The surface this nanobody covers on its target, a bacterial four helix bundle protein, is formed mainly by two helical stretches. One runs from Trp12 to Lys28, setting nonpolar Ile20 and Leu25 among Asp21, Ser24 and several lysines. The other carries Asp95, Asn98 and Ile99, with Asp92 in an adjoining loop.Target sequence: MHVNKLEDLIVWQEAKKLLIDVYSLTKKFPADEKYNLVKHIKECARNIPGNIAEGFGRFHYQDSARFYRIARGSLNELKSDIYCSLDLSYIDKADFENISKQVEYVGKLLNGTVRSLNKFNTNH

Starting nanobody: EVQLVESGGGLVQAGGSLRLSCAASGFTNRYSSMYWYRQAPGKEREWVAAISSGGFISYADSVKGRFTISRDNSKNTVYLQMNSLKPEDTAVYYCNVDILGESFGIPEYWGQGTQVTVSS

Modelled complex:
Amino acid sequence: MHVNKLEDLIVWQEAKKLLIDVYSLTKKFPADEKYNLVKHIKECARNIPGNIAEGFGRFHYQDSARFYRIARGSLNELKSDIYCSLDLSYIDKADFENISKQVEYVGKLLNGTVRSLNKFNTNH
Amino acid sequence: EVQLVESGGGLVQAGGSLRLSCAASGFTNRYSSMYWYRQAPGKEREWVAAISSGGFISYADSVKGRFTISRDNSKNTVYLQMNSLKPEDTAVYYCNVDILGESFGIPEYWGQGTQVTVSS
Repeated sequence: MHVNKLEDLIVWQEAKKLLIDVYSLTKKFPADEKYNLVKHIKECARNIPGNIAEGFGRFHYQDSARFYRIARGSLNELKSDIYCSLDLSYIDKADFENISKQVEYVGKLLNGTVRSLNKFNTNH
Repeated sequence: EVQLVESGGGLVQAGGSLRLSCAASGFTNRYSSMYWYRQAPGKEREWVAAISSGGFISYADSVKGRFTISRDNSKNTVYLQMNSLKPEDTAVYYCNVDILGESFGIPEYWGQGTQVTVSS
């Protein structure tokens, strides 16, 4: 199946779902985190679909793969912040497990996309 | 334009139940998160519950096990089923929504509120 539109790209759709869930998750955070941890979590979450979109729009496979790897980096940074949120008791275990499953799923999709692009690049 | 209209508030005895509705228009629920907040007289507005288009649901500790948030995607409507109500639940209840914008910003929109009064 060939994907011609960003809106049809599954990894982008799932990254946007993760983004809105992250916004919901942070509503229970203390007010003094609004311009600190909450801001950072939201920024990391926004960067994931943003870099996926950038990679999708690139003509060259190497350029596309670079942006998908940047999105993966932002996902790992988000993952770290979610662990910190649990350690600080801002979220409970159920919230942590729920959001972590989404992070892992987006990660699997990103890894698959990068591997697919690498195969095209090496086959000339 | 985004509009939010709350309904279902009223007077109820302690231990009773109420179901709040928030009808939303002017957006799709494709990438949105809908919330209930409440504000008692002389207190700051506090978050009560969240439900996202991605399926995330969360509650404030004070209402866990008593309140249930749900969403009807076809009507762009969120509900709050409030059971085992206590006088401490007396407040104006507000619907709120975050909508993913064109630049991935999420502007906040609020309803006008609906009064819930729980008598002892």

Numbering is sequential along each chain, not by an antibody scheme. All structures and binding effects here come from computation rather than measurement.

## Round 1: Phe56Leu and Asp98Phe

Judged against the starting design, Phe56Leu with Asp98Phe confers greatly diminished predicted binding. Phe56 in CDR2 originally lies against target Asp21, Ser24, Leu25 and Asp95, while Asp98 in CDR3 forms a salt bridge with target Lys27. The variant cannot be placed reliably, but shrinking the side chain and removing the charge could each be costly. Both mutations are dropped.

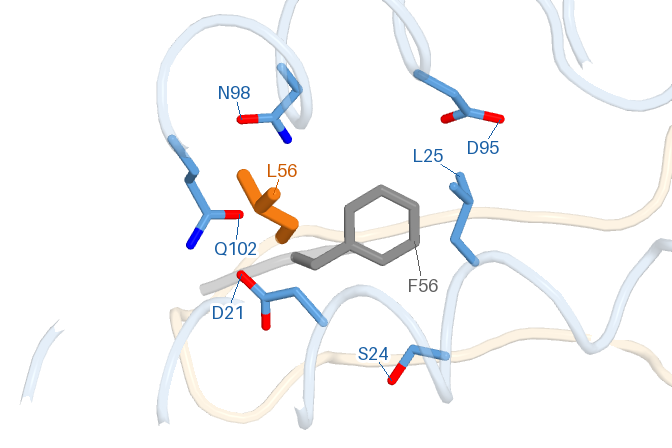
Phe56Leu is overlaid on the earlier pose near target Asp21, Ser24 and Leu25, with the old side chain gray, the new orange and target residues blue. Throughout, dashed lines are the polar contacts of just the one model drawn; the text counts only contacts that most of the models share.

## Round 2: Ser33Gly and Tyr35Trp

The Ser33Gly, Tyr35Trp variant loses much of its predicted affinity and is discarded. In CDR1, Ser33 touches target Ile20 and hydrogen-bonds to Ser24, while the binder's Tyr35 rests on target Ser24 and Lys27. No convincing complex emerges afterward. Glycine may leave a gap, or tryptophan may crowd the helix.

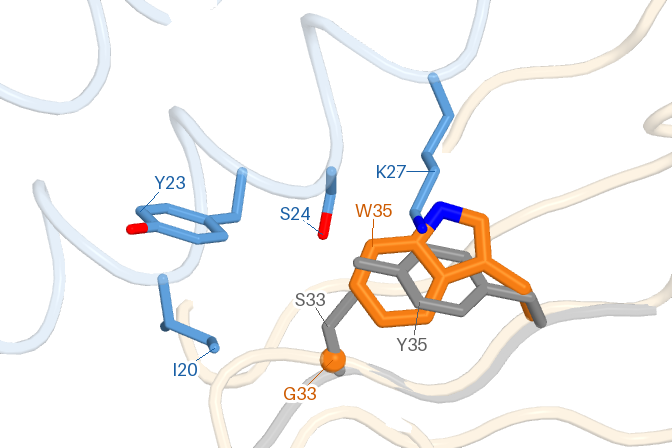
Tyr35Trp and Ser33Gly are overlaid on the earlier pose beside target Ile20, Ser24 and Lys27.

## Round 3: Gly101Leu and Ile106Phe

Predicted affinity for Gly101Leu with Ile106Phe is severely compromised. In CDR3, Gly101 has no lasting target contact, and Ile106 leans on target Tyr23. Replacing glycine might restrict the loop's shape, but the variant's placement is too uncertain to assign blame. The starting design stays.

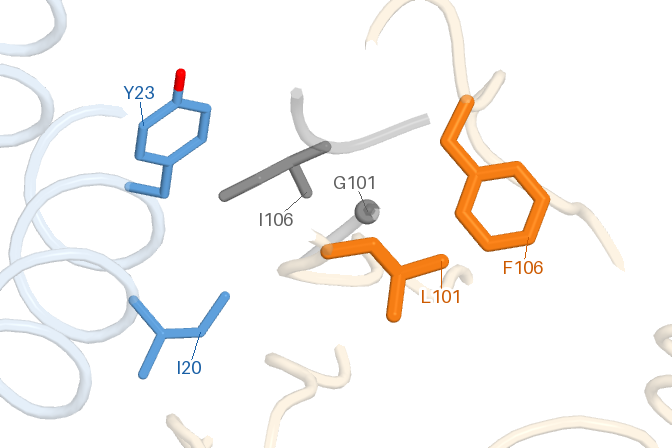
Ile106Phe and Gly101Leu are overlaid on the earlier pose near target Ile20 and Tyr23.

## Round 4: Tyr31Ile and Phe104Leu

With Tyr31Ile and Phe104Leu, the modelled interaction is greatly weakened. Tyr31 in CDR1 covers target Lys16 and Lys17, and Phe104 in CDR3 meets target Trp12, Lys16 and Pro49. Flat rings suit the hydrocarbon stems of lysines, so losing one may matter, though no dependable structure shows this. The pair is rejected.

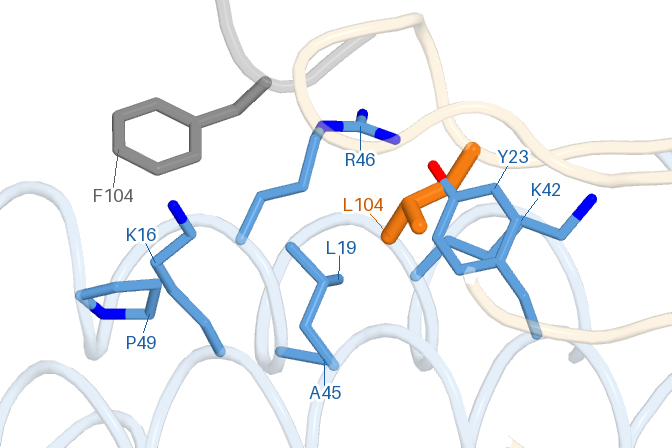
Phe104Leu is overlaid on the earlier pose near target Lys16, Leu19 and Pro49.

## Round 5: Ser52Tyr, Ser58Val and Leu100Asp

Compared with the best design so far, Ser52Tyr, Ser58Val and Leu100Asp confer far poorer computed binding and are set aside. The CDR2 serines hydrogen-bond to target Asp21 and Lys28 respectively, and Leu100 in CDR3 touches target Lys16. The new arrangement is unresolved, but tyrosine adds bulk, valine lacks a hydroxyl, and aspartate puts charge into a packing position.

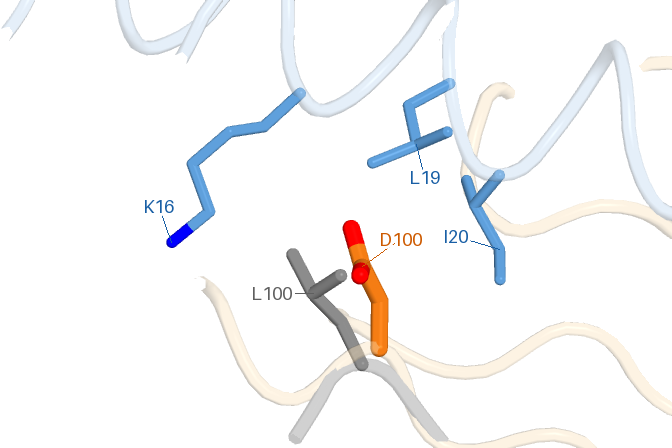
Leu100Asp is overlaid on the earlier pose beside target Lys16, Leu19 and Ile20.

## Round 6: Tyr31Leu and Tyr35Asp

The Tyr31Leu, Tyr35Asp variant roughly keeps its predicted affinity. Leu31 retains target Lys16 and Lys17 and reaches Ile20. Binder Asp35 gives up target Ser24 but forms a salt bridge with Lys27, while binder Glu108 loses its bridge to that lysine. Gains and losses may cancel, and the starting design remains the best so far.

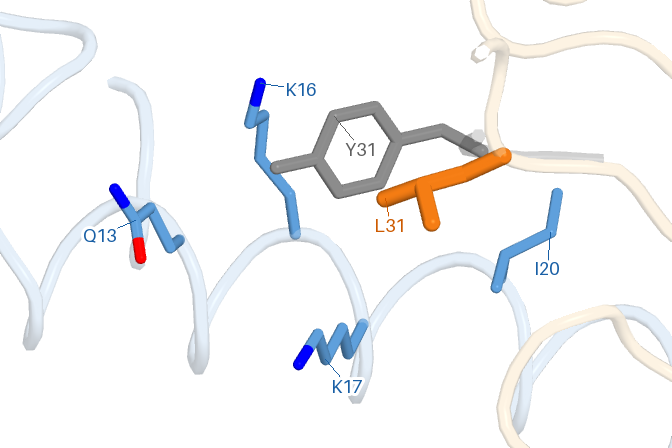
Tyr31Leu is shown with target Lys16, Lys17 and Ile20.

## Round 7: Ser33Ala and Ile106Phe

Predicted affinity for Ser33Ala with Ile106Phe is improved, and both carry forward. Ala33 keeps target Ile20 but loses the hydrogen bond to Ser24, and binder Phe106 has no stable contact to replace target Tyr23. Binder Phe104 also leaves target Trp12 and Pro49, and binder Glu108 loses its salt bridge. These losses do not explain the gain.

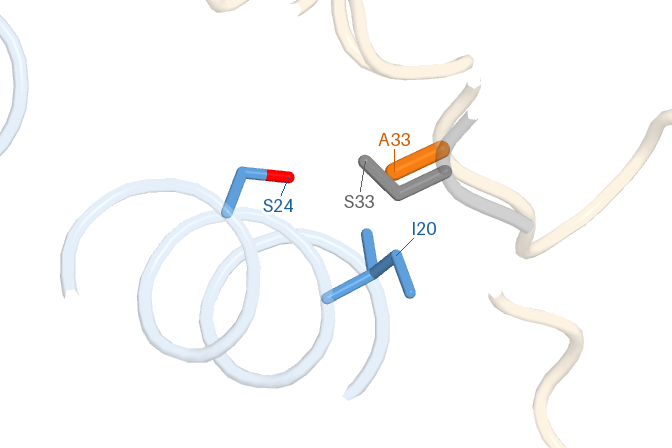
Ser33Ala is shown with target Ile20 and Ser24.

## Round 8: Ala33Tyr and Phe56Pro

With Ala33Tyr and Phe56Pro, the computed interaction is far weaker than in the new best design. Ala33 sits against target Ile20, and binder Phe56 now spans target Asp21, Ser24, Leu25 and Asn98. The variant finds no reliable fit and is dropped. Tyrosine may be too large, while proline removes the aromatic face and constrains the backbone.

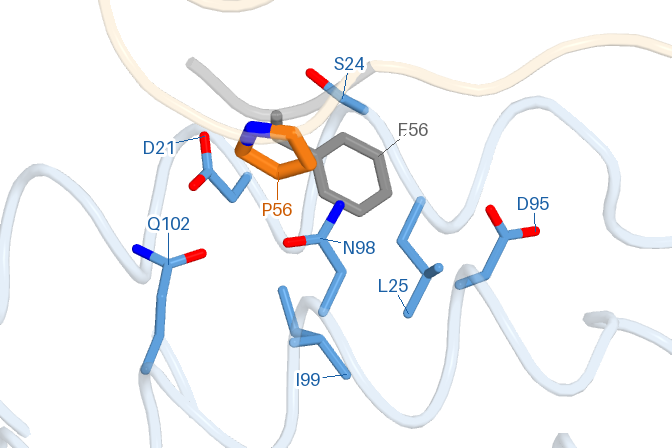
Phe56Pro is overlaid on the earlier pose near target Asp21, Leu25 and Asn98.

## Round 9: Tyr31Trp and Tyr35Trp

Tyr31Trp and Tyr35Trp together confer sharply diminished predicted binding and are not kept. Beforehand, Tyr31 covers target Lys16 and Lys17, while binder Tyr35 hydrogen-bonds to target Ser24 and lies against it and Lys27. The new contacts are uncertain. Both Trp35 variants fare badly, which suggests limited room, though neither isolates that mutation.

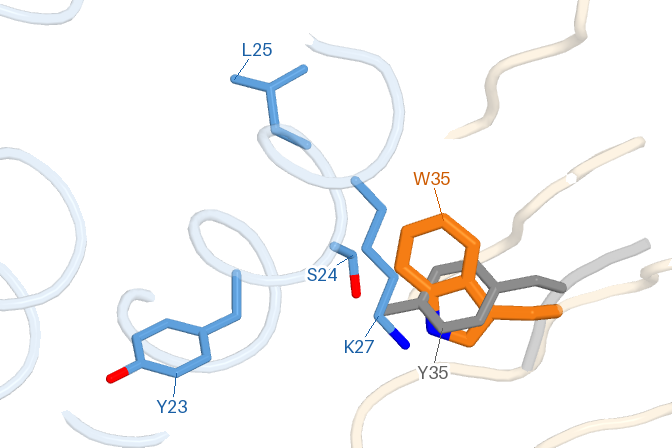
Tyr35Trp is shown with target Tyr23, Ser24 and Lys27.

## Round 10: Ser52Ala and Asp98Lys

The Ser52Ala, Asp98Lys variant suffers a large loss of expected affinity and is rejected. Alanine removes the hydroxyl that bonds to target Asp21, and lysine reverses the charge paired with target Lys27. Repulsion is plausible, but there is no trustworthy complex to inspect.

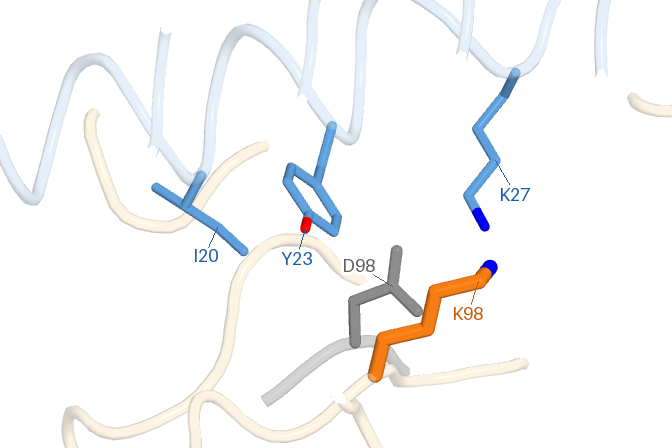
Asp98Lys is overlaid on the earlier pose near target Tyr23 and Lys27.

## Round 11: Ala33Thr and Phe104Leu

Computed affinity for Ala33Thr with Phe104Leu is heavily compromised, so neither is adopted. Ala33 contacts target Ile20, and binder Phe104 now rests on target Leu19 and Arg46. With the variant's position unclear, crowding by branched threonine and loss of the ring's packing are both possible causes.

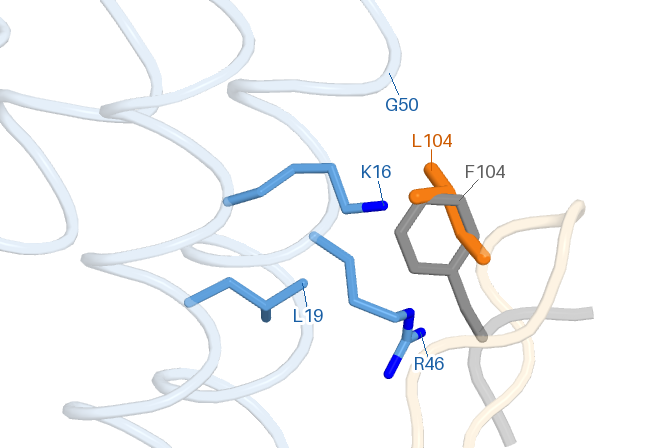
Phe104Leu is shown with target Lys16, Leu19 and Arg46.

## Round 12: Tyr31Phe and Ser58Thr

With Tyr31Phe and Ser58Thr, the predicted interaction is strengthened, and both are kept. Phe31 still covers target Lys16 and Lys17, so the hydroxyl appears dispensable. Binder Thr58 preserves serine's current hydrogen bonds to target Lys28 and Asp95 and adds packing against Lys28. Its extra methyl may help, although the mutations' contributions cannot be separated.

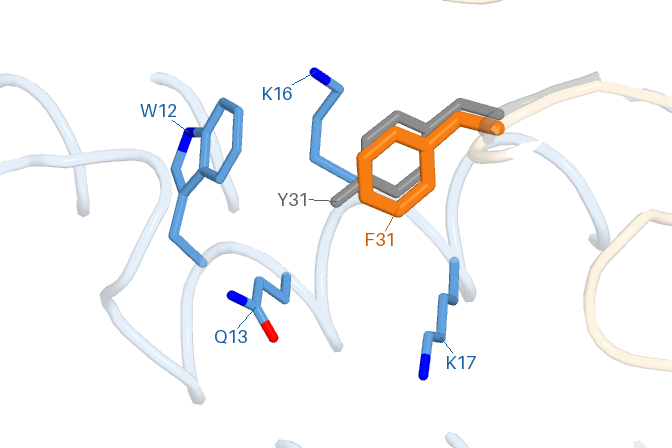
Tyr31Phe is shown with target Trp12, Gln13, Lys16 and Lys17.

## Round 13: Phe31Trp, Ser52Thr and Phe56His

Against the best design so far, Phe31Trp, Ser52Thr and Phe56His confer much weaker modelled binding and are discarded. Trp31 extends to target Trp12 and Gln13, and binder Thr52 adds packing to its hydrogen bond with target Asp21. However, binder His56 keeps only target Asp21 and Asn98, losing Ser24, Leu25 and Ile99, and binder Thr58 loses its hydrogen bonds. The smaller, more polar ring may suit this partly nonpolar patch poorly.

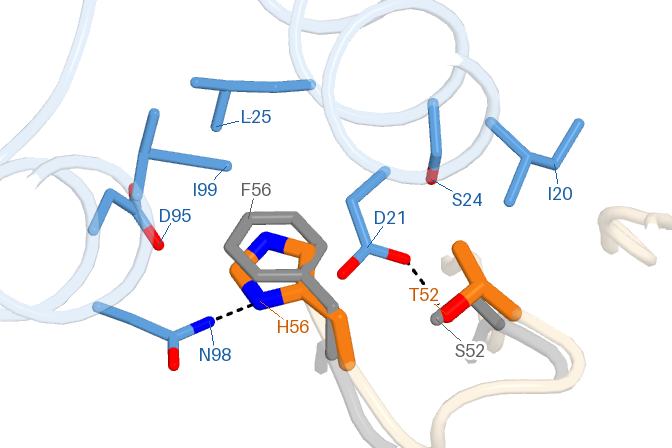
Phe56His and Ser52Thr are shown with target Asp21, Leu25, Asn98 and Ile99.

## Round 14: Asn29Ser, Gly54Ser and Phe104Leu

The Asn29Ser, Gly54Ser, Phe104Leu variant gains predicted affinity, and all three carry forward. In CDR2, where glycine has no lasting contact, Ser54 touches target Lys17 and hydrogen-bonds to Asp21. That is a plausible but unisolated source of the gain. Binder positions 29 and 104 hold no stable contact before or after, which may explain why Leu104 is tolerated here.

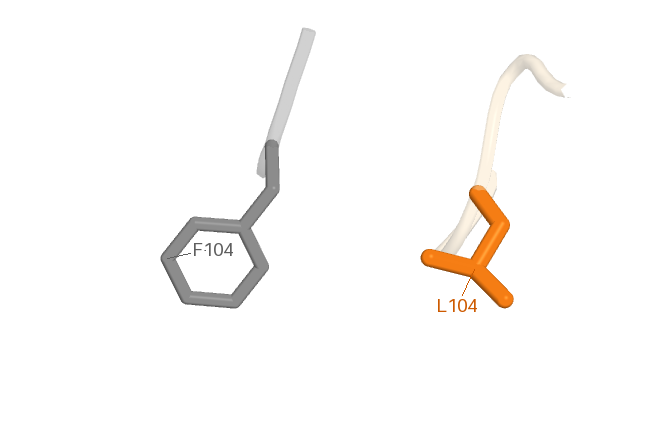
Phe104Leu is shown with the old binder overlaid on the new pose and no target residue near enough to draw.

## Round 15: Arg30Pro and Ser32Asp

Expected affinity for Arg30Pro with Ser32Asp is reduced, and this CDR1 pair is dropped. Arg30 only grazes target Gln13, and proline loses that touch. Binder Ser32 just brushes target Ile20, whereas aspartate presses against it. Placing a charge on this nonpolar side chain may be costly, as may stiffening the loop.

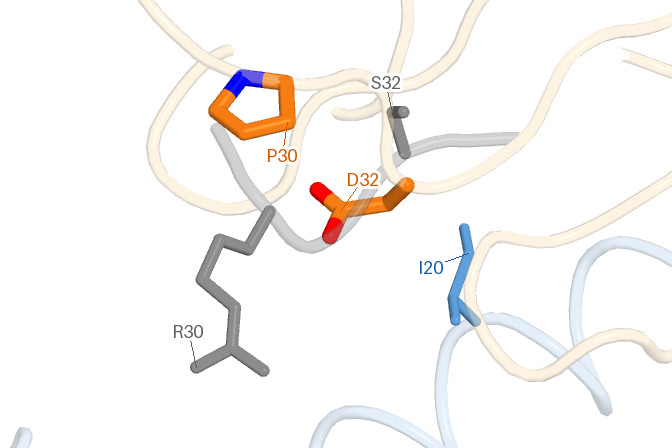
Arg30Pro and Ser32Asp are shown near target Ile20, with the old binder overlaid on the new pose.

## Round 16: Phe31Leu and Ala50Gln

With Phe31Leu and Ala50Gln, the modelled interaction is greatly weakened, and neither is kept. Phe31 covers target Lys16 and Lys17, while Ala50 in CDR2 scarcely reaches target Ser24. The variant has no clear placement. Since Leu31 is tolerated in round 6, crowding by glutamine is a reasonable suspect, though the backgrounds differ.

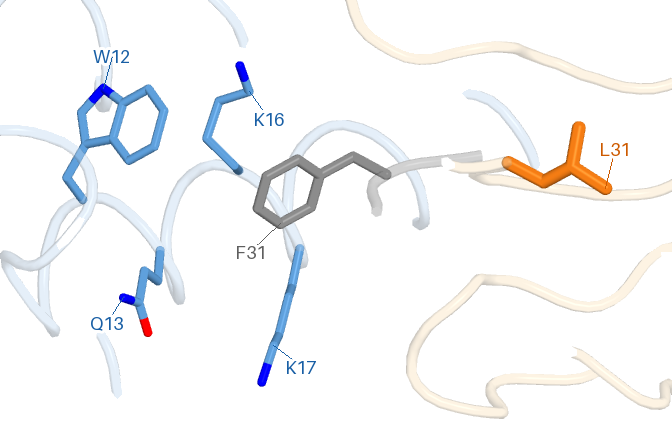
Phe31Leu is overlaid on the earlier pose beside target Lys16 and Lys17.

## What the target wants

The best design overall comes from round 14 and is predicted to bind far better than the start, with a confidently modelled interface. It carries Asn29Ser, Tyr31Phe, Ser33Ala, Gly54Ser, Ser58Thr, Phe104Leu and Ile106Phe.

Final nanobody: EVQLVESGGGLVQAGGSLRLSCAASGFTSRFSAMYWYRQAPGKEREWVAAISSSGFITYADSVKGRFTISRDNSKNTVYLQMNSLKPEDTAVYYCNVDILGESLGFPEYWGQGTQVTVSS

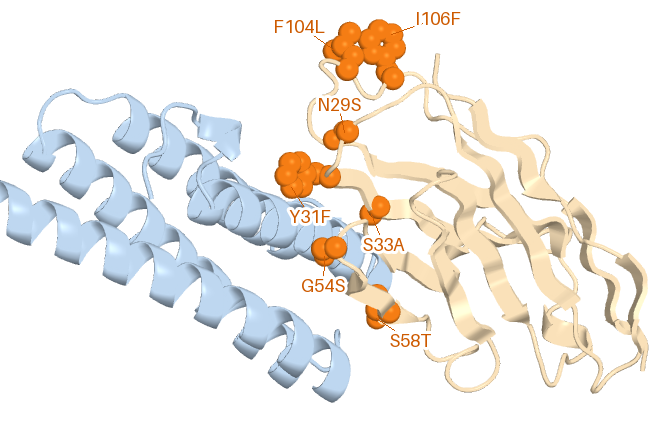
The final complex shows the target in pale blue and the binder in pale orange, with side chains that differ from the start as orange spheres.

The predictions favor phenylalanine at binder position 31, over target Lys16 and Lys17, and at 56, over target Leu25 and Ile99. Binder Tyr35 and framework Trp47 add aromatic packing around target Lys27, while the binder's small Ala33 and nonpolar Leu100 cover target Ile20. Small hydroxyl side chains suit binder positions 52 and 54, facing target Asp21, and 58, facing target Lys28 and Asp95. Binder Asp98 and Lys64 complement the charges of target Lys27 and Asp92.

Because mutations always come in groups here, the cautions are inferences. The predictions favor avoiding tryptophan at binder positions 31 and 35, extra bulk at 33 and 50, smaller or more polar replacements at 56, charge against target Ile20, and loss of the binder's acid at 98.